# Side-chain replacements in an antibody Fv modelled against FlhD

The target was the flagellar transcriptional activator FlhD from Pseudomonadota.

Target sequence (residues cited without a prefix): MTGQGDIFDAIAEFNRAYLVLAQRILRIDYEQGKRQLGISDAIAASIDALTLDQIDELAAGGELVCEFRAENAPGRA

Starting Fv (heavy chain H: and light chain L:, each numbered sequentially): VH: QVQLQESGPGLVKPSQTLSLTCSFSGFSKLGPLLPFGWIRQPSGKGLEWLAYITGNDNKYYNPSLKSRLTISKDTSKNQVSLKITSVTAADTAVYFCARLLKMYFAYWGQGTLVTVSS VL: DIQMTQSTSSLSASVGDRVTITCRASQRISKRLAWYQQKPGKAVKLLIYYASKLQSGVPSRFSGSGSGTDYTLTISSLQQEDFATYFCQQRQSIRLTFGQGTKLEIK

All structures and binding effects described here were computed, and none was measured.

## H:T54N and L:Q92R

The H:T54N and L:Q92R design was predicted to be a far worse binder than its parent, the starting Fv. In the parent, H:T54 lay against target E63 and hydrogen-bonded to it, while L:Q92 made backbone-to-backbone hydrogen bonds with Q4 and G5. The design could not be placed reliably on the target, and neither replacement could be blamed individually.

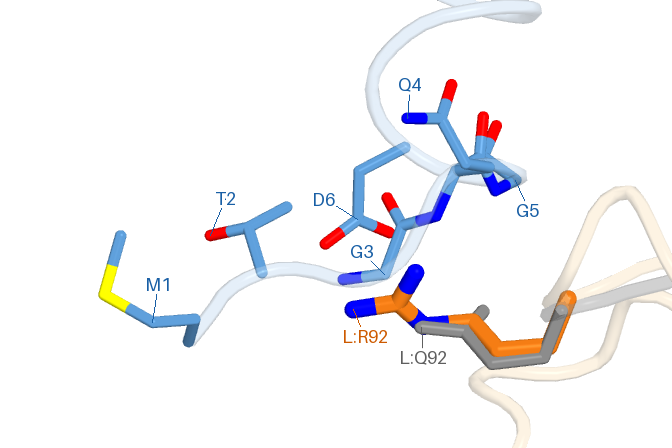
L:Q92R laid onto the parent's pose near target M1 to D6, with the old side chain gray, the new one orange and target residues blue. Throughout, dashed lines are the polar contacts of just the one model drawn; the discussion ignores those that don't recur across predictions.

## H:N56H

The prediction for H:N56H amounted to a neutral change, and the parent was retained. Histidine, like asparagine, rested against E63 and hydrogen-bonded to it, suggesting that either polar side chain could serve at this CDR-H2 position.

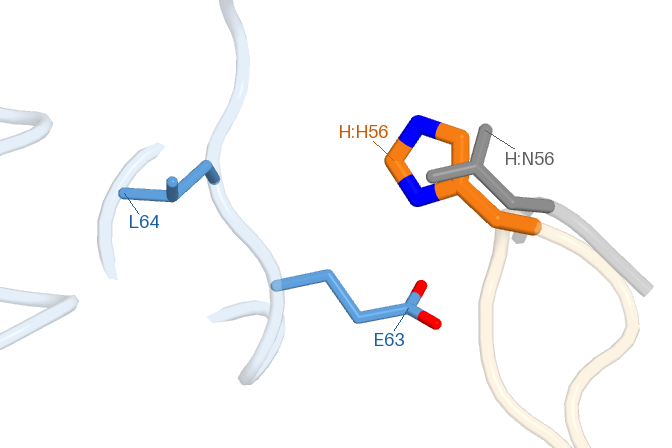
H:N56H beside target E63 and L64.

## L:R91L and L:Q92Y

With L:R91L and L:Q92Y, the modelled interaction with the target was weakened. In the parent's CDR-L3, L:R91 formed a salt bridge with D9 and a hydrogen bond to the G5 backbone, next to the backbone contacts of L:Q92. A leucine side chain could supply neither of arginine's bonds, but without a dependable pose or separate tests, the cause remained open.

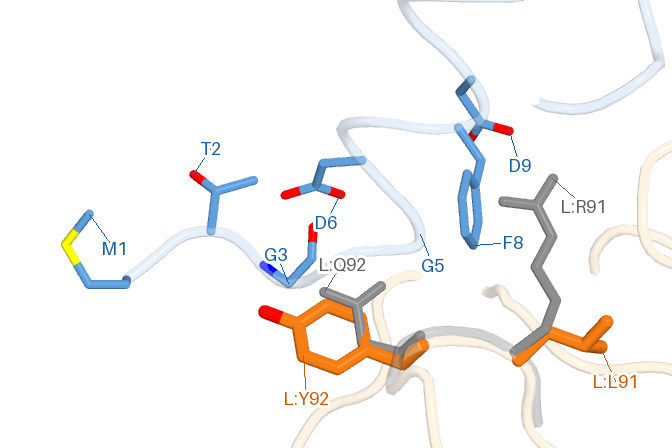
L:R91L and L:Q92Y superposed on the parent's pose, near target residues including G5, F8 and D9.

## H:L101A

The H:L101A design showed essentially no change in computed affinity and did not displace the parent. Both leucine and alanine only grazed A60 from CDR-H3. Elsewhere, H:S28 gained a hydrogen bond to Q54 and L:I94 settled against F8, without evident benefit.

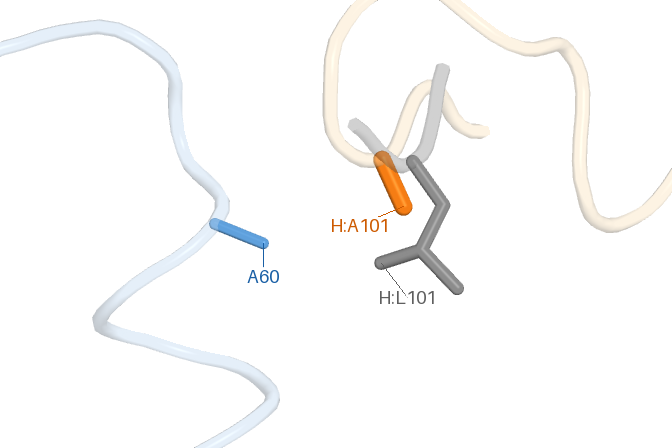
H:L101A beside target A60.

## H:N56R

The H:N56R design was expected to bind about as well as the parent, which was kept. Arginine still lay against E63, hydrogen-bonded to it through the backbone, and reached the main chain of target L64 and V65. The cost of ordering a long, flexible side chain may have offset these additional hydrogen bonds.

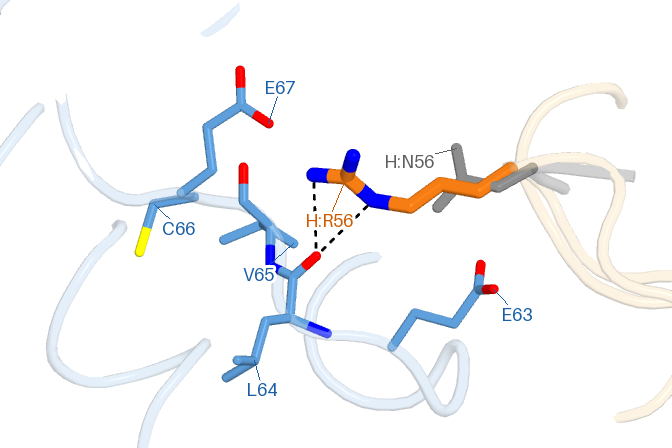
H:N56R alongside target E63 to E67.

## L:Q92Y and L:I94L

Together, L:Q92Y and L:I94L were a predicted setback. Both positions had engaged the target's N-terminal region, L:Q92 through backbone bonds with Q4 and G5, and L:I94 by leaning on Q4. Leucine branches differently from isoleucine and might have fitted less well, but no trustworthy pose was available to check this.

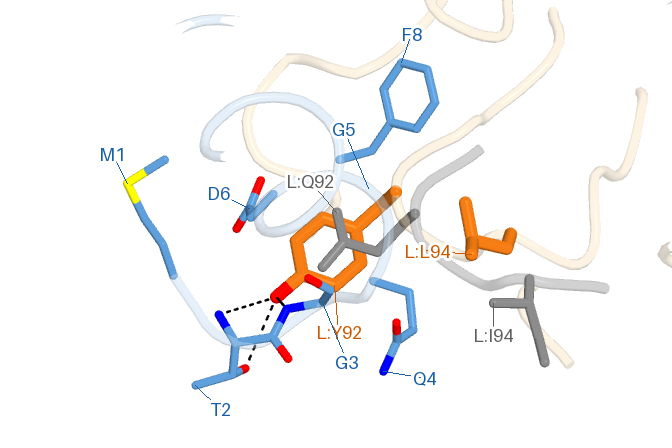
L:Q92Y and L:I94L with target M1 to D6 and F8.

## H:P35T

In the H:P35T design, the predicted interaction was greatly weakened. The CDR-H1 proline had sat against G61, whereas the threonine design had no well-defined placement. Since glycine leaves the target backbone exposed, proline's compact ring may have fitted closely there while also restraining its own loop.

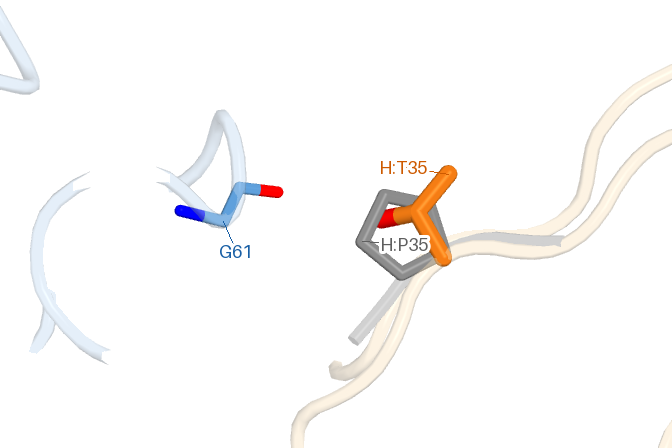
H:P35T laid onto the parent's pose beside target G61.

## H:K102F and L:R91Q

The design combining H:K102F and L:R91Q showed a large loss in computed affinity. H:K102 had rested on A60 and shared a backbone hydrogen bond with it, while L:R91 had bonded to G5 and D9. Removing two positive charges facing an acidic site was a plausible cause, although the new pose was uncertain and the two effects could not be separated.

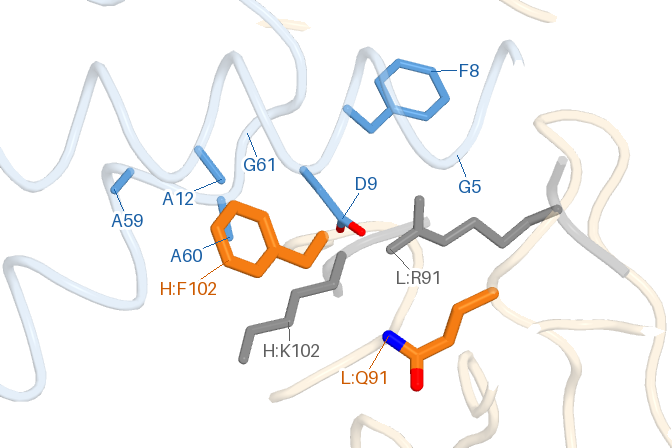
H:K102F and L:R91Q among target residues including G5, F8, D9 and A60.

## H:T54S and L:Q92Y

The H:T54S and L:Q92Y design was predicted to be about as good a binder as the parent and was not adopted. Serine kept a hydroxyl group and the hydrogen bond to E63, although neither it nor H:N56 remained packed against that residue. L:Y92 made no persistent target contact, and L:I94 lost its packing with Q4.

The L:Q92 backbone bonds thus seemed dispensable in this setting. The earlier setbacks involving L:Q92Y may have arisen from the accompanying replacements or from those particular combinations.

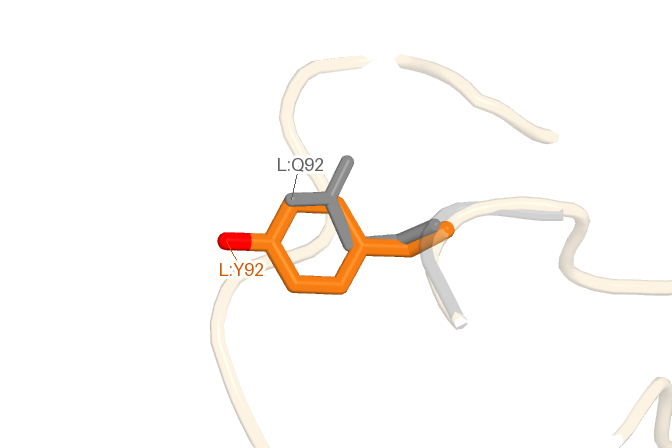
L:Q92Y with the parent laid onto the new pose and no target residue near enough to be drawn.

## H:L30D and L:Q92H

For H:L30D with L:Q92H, the calculation indicated a setback. In the parent, H:L30 nestled against target L50 and Q54, and L:Q92 paired with the backbone of Q4 and G5. A charged aspartate would probably suit that leucine's partly nonpolar surroundings poorly, but the design yielded no reliable pose to confirm it.

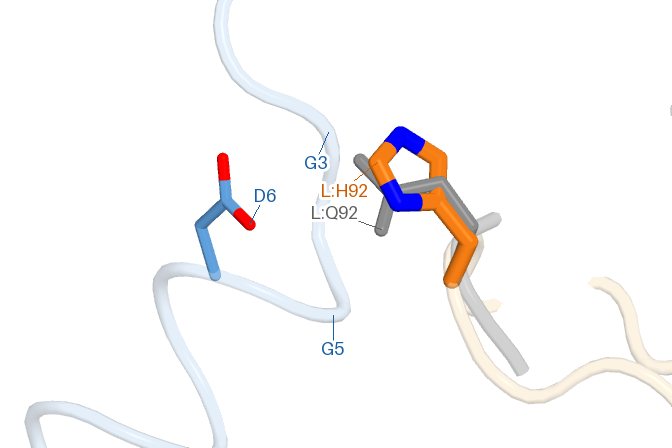
L:Q92H superposed on the parent's pose near target G3, G5 and D6.

## H:L30D and L:Y50G

With H:L30D and L:Y50G, the modelled interaction was severely weakened. Besides the leucine that had met target L50 and Q54, this design lost a CDR-L2 tyrosine that had only brushed D9. Its binding geometry was unresolved. Two losses involving H:L30D cast suspicion on the aspartate, although it was never tested alone.

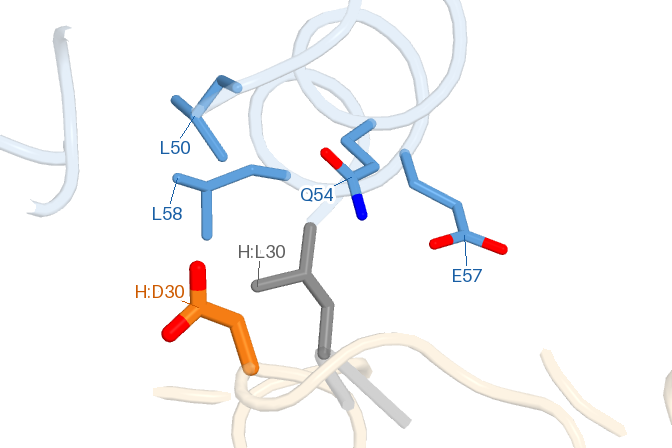
H:L30D with target L50, Q54, E57 and L58.

## H:N56H and H:A106K

The H:N56H and H:A106K design was predicted to be a better binder and became the new parent. H:H56 preserved the packing and hydrogen bond with E63, while neither H:A106 nor H:K106 contacted the target consistently. Backbone bonds from H:K102 to A60 and from L:Q92 to Q4 were lost, so the contacts did not explain the gain.

Because H:N56H alone had been neutral, the CDR-H3 lysine was implicated, by itself or together with histidine. Longer-range attraction to the acidic site was one possible reason.

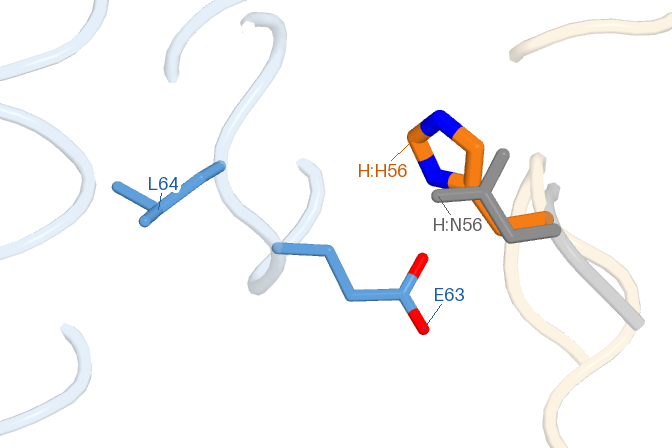
H:N56H in the double replacement, beside target E63 and L64.

## H:L101A with H:H56 and H:K106 in place

On this parent, H:L101A was a predicted improvement and was carried forward. Leucine had lightly touched E57 and A60, and alanine skimmed only A60. The neighbouring H:K102, however, regained its backbone bond with A60 and came to rest against A12. The smaller residue may have let CDR-H3 settle more favorably, although its earlier neutral result showed that the benefit depended on the surrounding sequence.

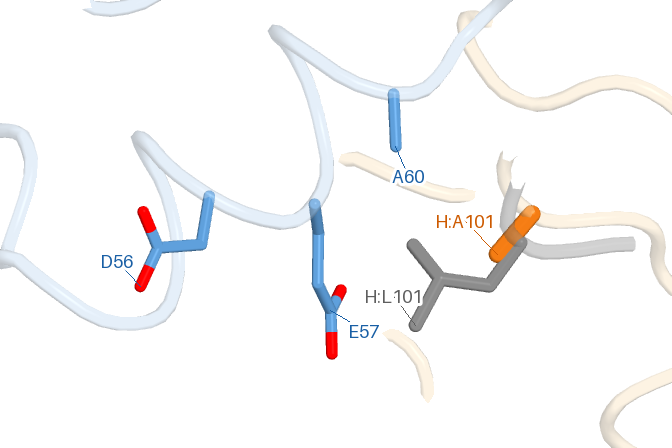
H:L101A near target D56, E57 and A60.

## H:L34V and L:R91G

The H:L34V and L:R91G design lost computed affinity relative to the parent. H:L34 had pressed against E57, which the shorter valine scarcely reached. L:G91 gave up the salt bridge with D9 and only grazed G5, while L:I94 lost its packing with F8. H:K102 formed its own salt bridge with D9, but this apparently did not compensate for the side-chain bulk removed at one or both positions.

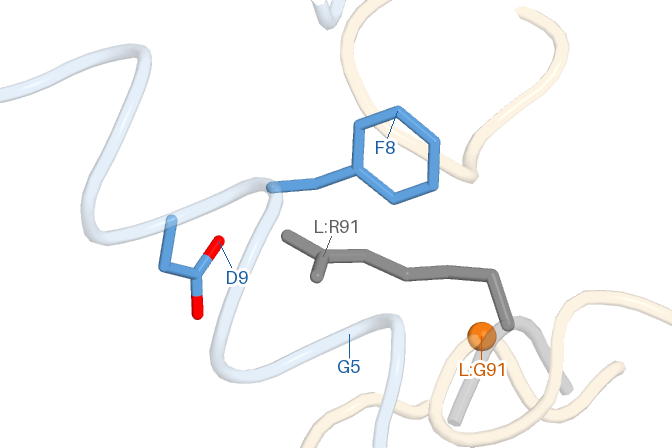
L:R91G near target G5, F8 and D9.

## L:R91Y and L:R95P

With L:R91Y and L:R95P, the predicted interaction was strengthened, and both replacements were kept. Tyrosine lost the D9 salt bridge and made only glancing contact with G5, while neither L:R95 nor L:P95 steadily engaged the target. H:K102 took over the bridge to D9 and lay against F8 and D9 instead of A12, and L:I94 lost its packing with F8.

The same bridge had appeared in the preceding design, so it could not alone account for the gain. Tyrosine may have filled space that glycine left empty, or proline may have stiffened CDR-L3, but neither replacement was isolated.

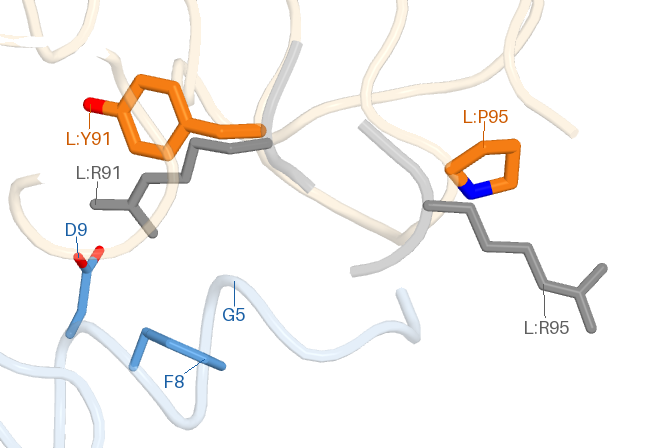
L:R91Y and L:R95P with target G5, F8 and D9.

## L:Y50N

The L:Y50N design showed no appreciable change in computed affinity, and the parent stood. Tyrosine's marginal contact with D9 disappeared, and H:K102 regained its packing against A12. The aromatic ring therefore seemed to contribute little in this background.

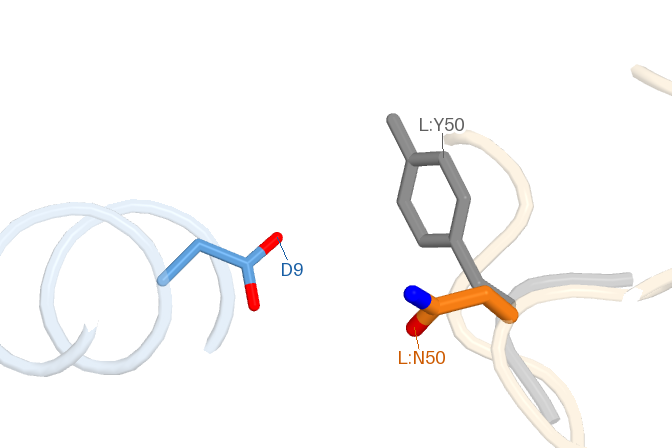
L:Y50N near target D9.

## The final design and the preferences of FlhD

The best design carried H:N56H, H:L101A, H:A106K, L:R91Y and L:R95P. It was predicted to bind far better than the starting Fv, with moderate confidence in the modelled interface.

Final sequence: VH: QVQLQESGPGLVKPSQTLSLTCSFSGFSKLGPLLPFGWIRQPSGKGLEWLAYITGHDNKYYNPSLKSRLTISKDTSKNQVSLKITSVTAADTAVYFCARLAKMYFKYWGQGTLVTVSS VL: DIQMTQSTSSLSASVGDRVTITCRASQRISKRLAWYQQKPGKAVKLLIYYASKLQSGVPSRFSGSGSGTDYTLTISSLQQEDFATYFCQQYQSIPLTFGQGTKLEIK

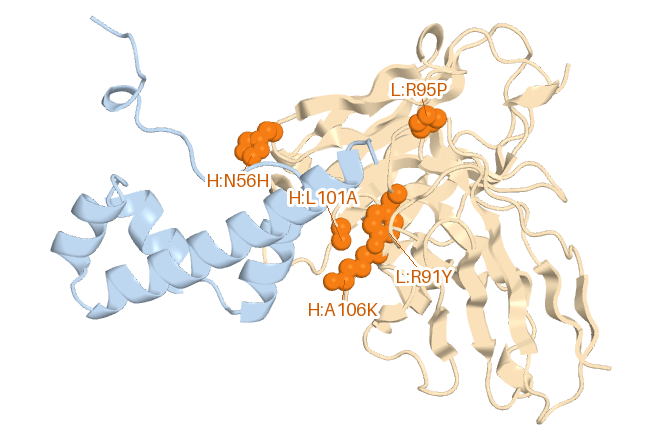
The final complex, with the target pale blue, the binder pale orange and side chains differing from the start shown as orange spheres.

The predictions favored positive side chains opposite target D6, D9 and E57. In the final model, L:R32 formed salt bridges with D6 and D9, H:K102 with D9, and both H:R99 and H:K106 with E57. Target E63 was met by the hydrogen-bonding residues H:T54, H:H56 and H:N58, with asparagine and arginine also tolerated at H:56.

Nonpolar side chains supplied much of the packing: H:L30, H:L33 and H:L34 along the helix bearing Q54, E57 and L58, H:P35 at G61, H:M103 at Q4 and F8, and L:I94 at Q4. Beside the L:Q92 backbone bonds to Q4 and G5, the predictions preferred L:Y91 paired with L:P95. They also favored a small residue at H:101 once H:H56 and H:K106 were present.

The clearest replacement to avoid was H:P35T. Evidence from paired replacements argued, less directly, against aspartate at H:30, asparagine at H:54, shortening H:L34 and L:R91 together, and removing both the H:K102 and L:R91 charges near D9.